Q: The target is a CARDB domain-containing protein from Longimonas, possibly a single domain of it: MLSLLLLGGIGVGCGSDASSRSEDIEVRNFRYVEQPNGEREFTADVHNTGSEDIPIAQIEVSLFDETGAQMGTQHIEVEDIPSNGSRSFTQALAHDGPVGQARVNSVMVP

The starting nanobody, numbered sequentially along its chain: QVQLQESGGGLVQAGGSLRLSCAASGNISSIFVMGWYRQAPGKEREFVAAIFSSGTTAYADSVKGRFTISRDNAKNTVYLQMNSLKPEDTAVYYCASINRKYWGQGTQVTVSS

Here is the predicted structure of the unmutated complex.
Amino acid sequence: MLSLLLLGGIGVGCGSDASSRSEDIEVRNFRYVEQPNGEREFTADVHNTGSEDIPIAQIEVSLFDETGAQMGTQHIEVEDIPSNGSRSFTQALAHDGPVGQARVNSVMVP
Amino acid sequence: QVQLQESGGGLVQAGGSLRLSCAASGNISSIFVMGWYRQAPGKEREFVAAIFSSGTTAYADSVKGRFTISRDNAKNTVYLQMNSLKPEDTAVYYCASINRKYWGQGTQVTVSS
């Protein structure tokens, strides 16, 4: 007796919300670099694994000194991230202090 | 805590305009992203527009070119200017502090044909 029915065409009733689509964002090749002229900046590729375009995502970067003590955060907005596509960014460090390392902490999609 | 109060909803004919306001009060120092969502009867709540503290804005495809989000930092108020309204824009519109996940009570917008 086959008792398992595959139901194609049942609407799941799920809509998109900000928390669901943030799981579709992958931050790749994140780097914190100091240029020869002393400019300090972040670079990364932001990839959307989802089926919908993402008009904007905010990346939260945690900032640390050389000893690993947290110094704060910086937010980076990335616009127009197409479905199954990527956007690259370069963003200056917006902190005057001696930031020794940085990490992506979270991503938010509104 | 944070309180969000929407205003400006109402009944309007197709092709008309409305401006929604969202006043924020309370402990607002950590709010970085404000926005608007909407929910029509029997449908999921959907994103409409957002504005970041940087001034960067974002819109759902269905409203691009017709809706404009803006803010007045002196008044802690976010606006949604809605032009060229269509019957499918009929919904309860919610103001939100998206990064803090605070919501207003909603304001009804009804667009008649």

A: All structures and binding outcomes here are computational predictions, and none has been measured.

Q: The first round swaps the binder's F32K, in CDR1. How does it fare?

A: It underperforms the starting design in silico. F32 has no steady contact with the target, yet with lysine there the binder cannot be placed reliably. The contacts don't explain why, and phenylalanine stays.

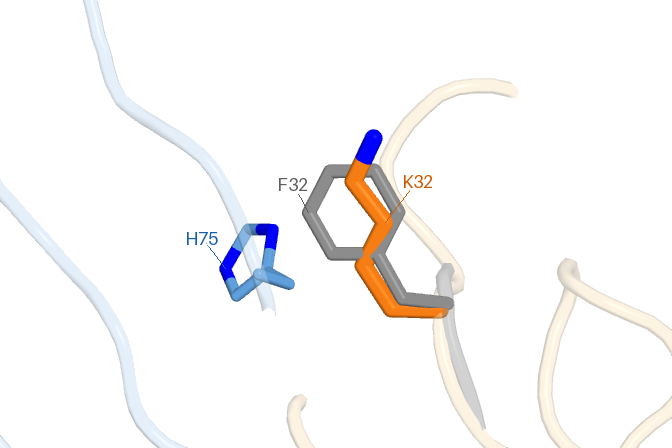
F32K overlaid on the earlier pose near target H75, with the old side chain gray, the new one orange and target residues blue. Dashes in these pictures mark polar contacts in a single prediction; some don't hold up in repeat predictions, and the text doesn't count them.

Q: What about I98G, in CDR3?

A: That outperforms the start by a wide margin in silico and becomes the working design. Isoleucine only grazes the target's M108 and P110, while glycine grazes those and V109. Removing a branched side chain may let the target's tail settle more comfortably against the binder.

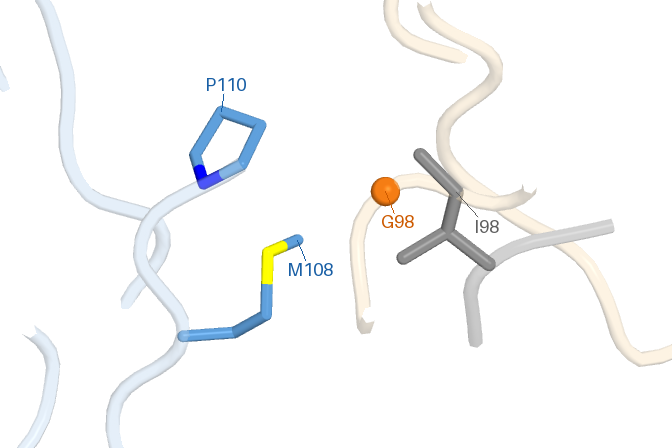
I98G beside target M108 and P110.

Q: And A50Q+K101N?

A: In silico, the pair badly underperforms the working design. A50 in CDR2 rests against target P110, whereas K101 in CDR3 has no steady partner. The variant has no dependable pose. A longer, polar glutamine may crowd the proline, though either swap could be responsible.

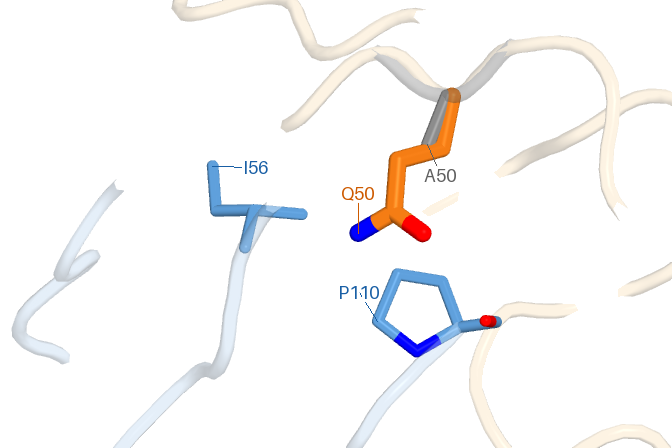
A50Q overlaid on the earlier pose, with target I56 and P110.

Q: How does V33R+F52H do?

A: It underperforms heavily in silico. V33 in CDR1 packs against target M108, and F52 in CDR2 covers target I56, Q58 and E77. Two nonpolar side chains become charged or polar together, which plausibly spoils that packing, and no convincing complex emerges.

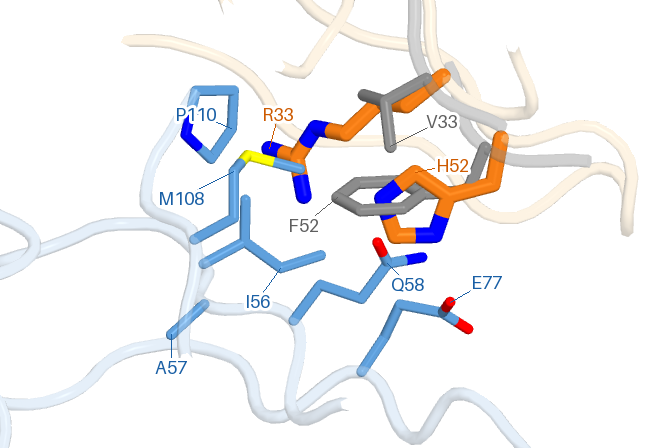
V33R+F52H overlaid on the earlier pose, with target I56, Q58, E77 and M108.

Q: Next is F32L+N99D.

A: This pair outperforms the working design in silico and replaces it. By now F32 lies against target H75, and leucine keeps that contact. In CDR3, residue 99 just brushes target M108 as either asparagine or aspartate. With the same partners throughout, the gain has no evident cause and can't be assigned to one swap.

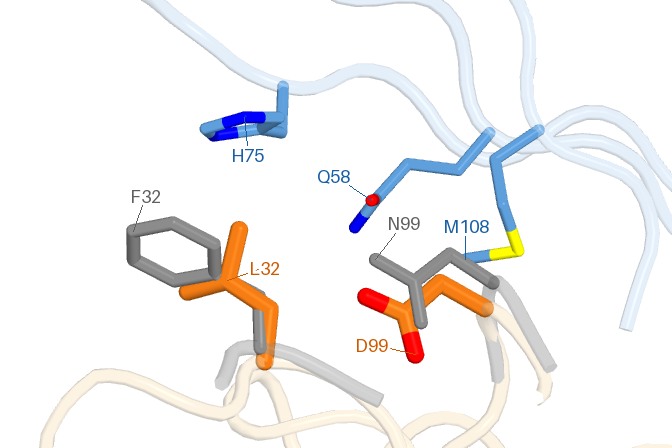
F32L+N99D with target Q58, H75 and M108.

Q: What happens with A58V, in CDR2?

A: It underperforms in silico, so alanine stays. Valine keeps alanine's contact with target I56 and adds P55, and binder T56 gains a hydrogen bond to target E77. But binder F47 leaves P55, and binder K64 loses a salt bridge to target D80. Binder D61 also moves away from the like-charged target D53. The extra bulk seems to shift the binder at a net cost.

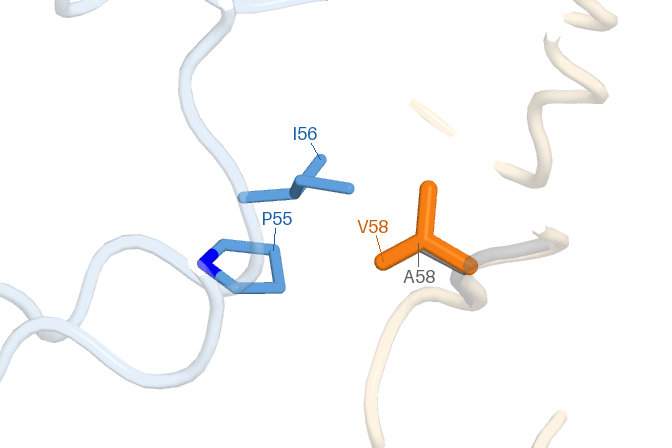
A58V beside target P55 and I56, with the old binder overlaid on the new pose.

Q: And V33T+S54D?

A: The variant underperforms severely in silico, with no reliable pose. Threonine brings a hydroxyl to where valine meets target M108. In CDR2, S54 hydrogen-bonds to target E77, and aspartate would face that glutamate with another negative charge. Repulsion is plausible, but the two effects aren't separated.

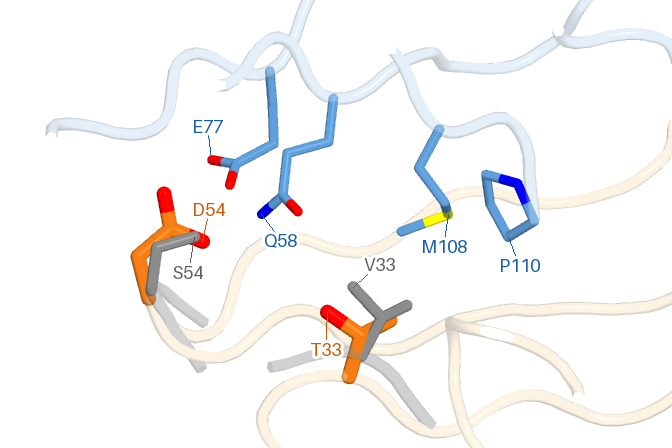
V33T+S54D overlaid on the earlier pose, with target E77 and M108.

Q: What comes of F52M+S53G, both in CDR2?

A: Together they outperform the working design in silico, and both are carried forward. Methionine keeps phenylalanine's packing on target I56 and E77 but gives up Q58. Glycine lightly touches E77, where serine had no steady contact. Binder T56 gains a hydrogen bond to E77 and binder A58 reaches target P55, while binder L32 leaves target H75. A more pliable loop may fit this surface better.

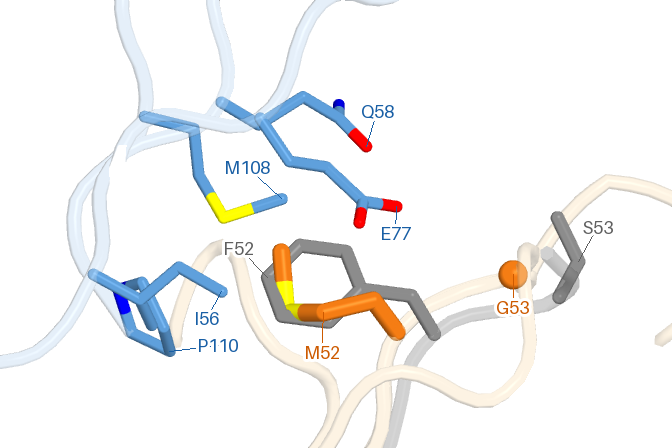
F52M+S53G with target I56, Q58 and E77.

Q: Then S54N+G98L?

A: It underperforms by a long way in silico. Asparagine replaces the serine bonded to target E77, and leucine returns bulk to the spot beside target residues M108 to P110. The binder's placement becomes uncertain. Crowding at 98 would fit the earlier gain from glycine, though asparagine may contribute.

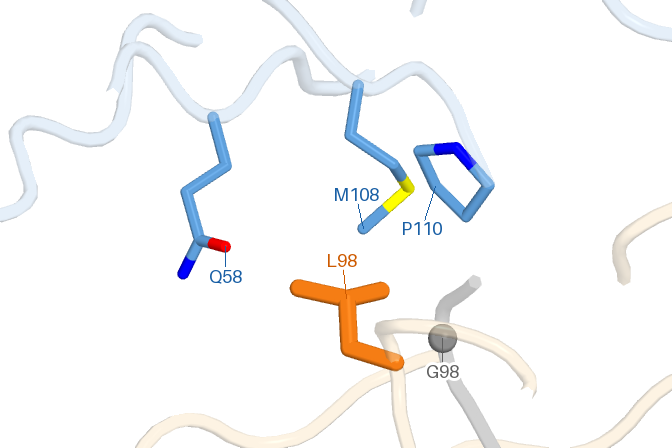
G98L near target Q58, M108 and P110.

Q: How about G98Y+R100M, in CDR3?

A: In silico it underperforms sharply, without a trustworthy pose. Tyrosine puts a large ring where glycine skims the target's tail. Binder R100 hydrogen-bonds to the backbone of target P110, although it also sits near the like-charged target R21. Methionine would remove that repulsion but has no side-chain donor to offer.

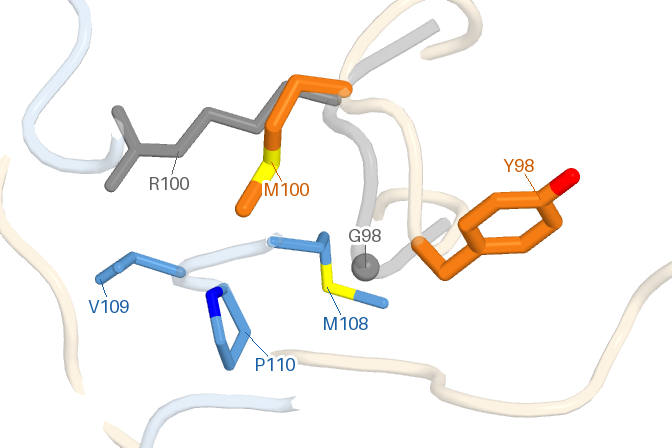
G98Y+R100M overlaid on the earlier pose, with target M108, V109 and P110.

Q: What does M52K+S54Y give?

A: A variant that greatly underperforms in silico and has no well-defined complex. Lysine might seem to suit target E77, but methionine also packs on the nonpolar target I56, where a charge is probably unwelcome. Tyrosine, meanwhile, may be too long to reproduce serine's hydrogen bond to E77.

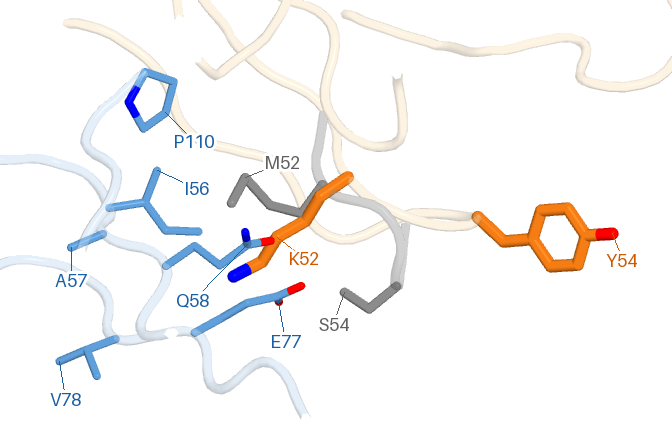
M52K+S54Y overlaid on the earlier pose, with target I56, Q58 and E77.

Q: And L32R+G53S?

A: It underperforms the working design in silico. Arginine packs against target H75 and hydrogen-bonds to it, where leucine has no steady contact. Restoring serine at 53 loses the light touch on target E77. That may point to glycine's value, but it shows only that the new bond doesn't make the pair an improvement.

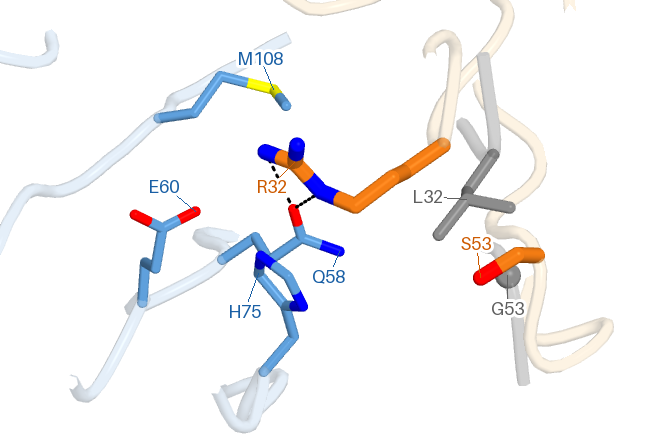
L32R+G53S with target Q58, E60 and H75.

Q: Next comes L32Y+S54R.

A: These swaps underperform in silico. Tyrosine, like leucine, finds no steady partner. Arginine lies against target E77, but serine's hydrogen bond is gone and no salt bridge replaces it. Binder T56 picks up packing on target I56, apparently too little to compensate.

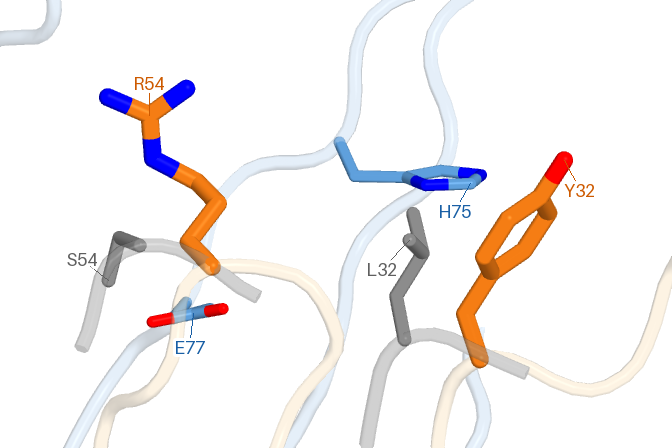
L32Y+S54R with target H75 and E77.

Q: What about S54M+G98F?

A: The combination underperforms drastically in silico and yields no credible pose. Methionine lacks the hydroxyl that bonds to target E77, and phenylalanine fills the space next to target M108 and P110. Either could disrupt the fit.

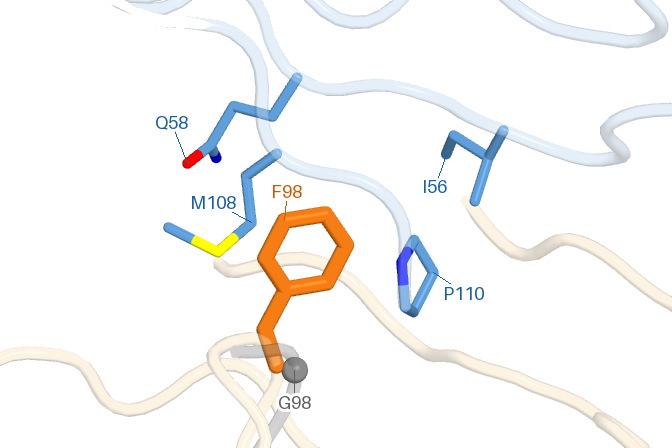
G98F near target I56, M108 and P110.

Q: How does S54R+T57I compare?

A: It underperforms in silico. Arginine packs on target E77, with a backbone hydrogen bond in place of serine's bond. Residue 57 in CDR2 only brushes target E79, as threonine or isoleucine, and binder T56 adds packing on target I56 and E79. Both variants carrying R54 fall short, which suggests serine suits this spot better.

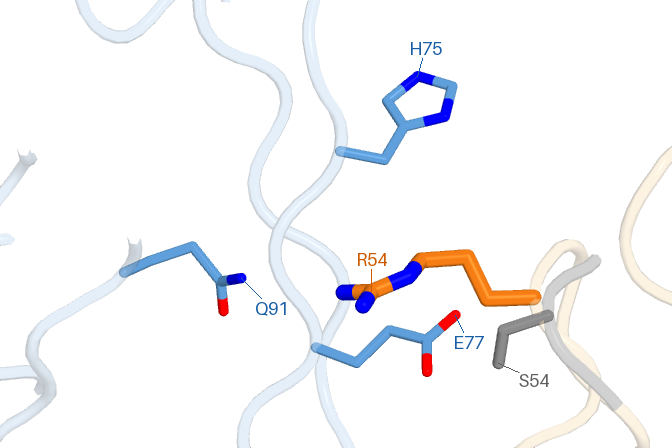
S54R with target H75, E77 and Q91, the old binder overlaid on the new pose.

Q: And V33W alone?

A: In silico, it underperforms by a large margin. Tryptophan keeps valine's contact with target M108 and extends to P110. Binder M52 gains target Q58, and binder T56 gains target I56 and E79. The added contacts don't account for the drop, though the large ring may force a poorer fit around the tail.

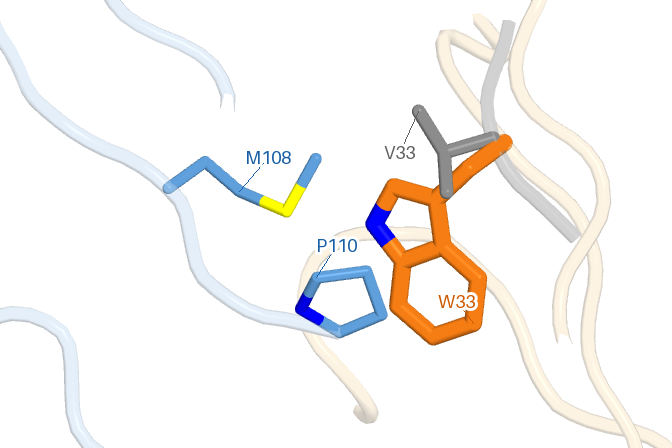
V33W beside target M108 and P110, with the old binder overlaid on the new pose.

Q: What happens with G53S+G98I?

A: Restoring these starting residues makes a variant that strongly underperforms in silico. Serine loses the touch on target E77. Isoleucine packs on target M108 and P110 and binder M52 gains target Q58, but binder V33 loses M108. Isoleucine may be displacing valine's contact, consistent with the gain from I98G alone.

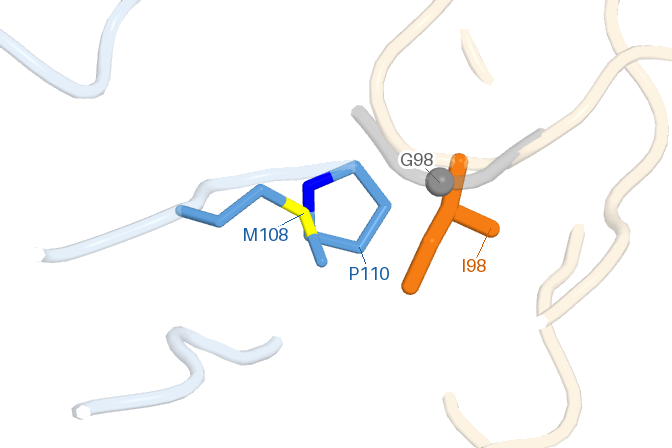
G98I beside target M108 and P110.

Q: Which design is best overall?

A: The working design carrying F32L+F52M+S53G+I98G+N99D. It far outperforms the start in silico, and its interface is predicted with confidence.

Its sequence: QVQLQESGGGLVQAGGSLRLSCAASGNISSILVMGWYRQAPGKEREFVAAIMGSGTTAYADSVKGRFTISRDNAKNTVYLQMNSLKPEDTAVYYCASGDRKYWGQGTQVTVSS

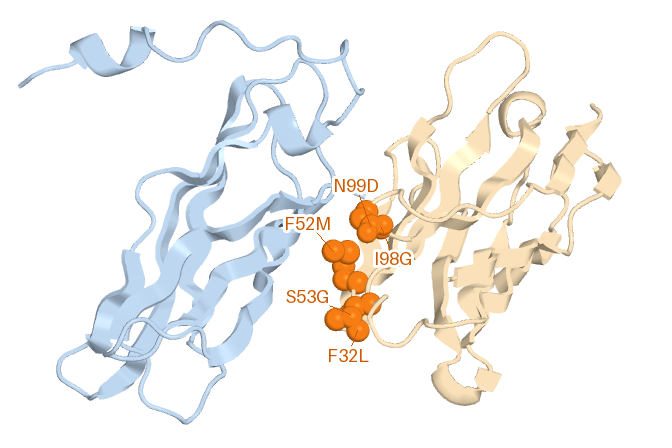
The whole final complex, with the target pale blue, the binder pale orange and side chains that differ from the start as orange spheres.

Q: So what does this target want from a binder?

A: The predictions favor a snug, largely nonpolar seat for its tail. Binder V33 meets target M108, while framework Y37 and F47 join A50 around target P110, whose backbone bonds to binder R100. Glycine at 98 is the clearest gain, and every larger residue tried there belongs to a much poorer design.

On the neighboring surface, they favor flexible, nonpolar M52 against target I56 and E77, paired with G53, and a small A58 against target P55 and I56. Target E77 is well served by the short hydroxyl side chains of S54 and T56. Every replacement of S54 falls short, although each comes with a second swap. L32 and D99 help as a pair, for unclear reasons.

The predictions disfavor bulk at binder positions 33, 58 and 98, lysine at 32 and, less certainly, polar or charged residues at 33, 50 and 52. Extra contacts alone are a poor guide to predicted binding here.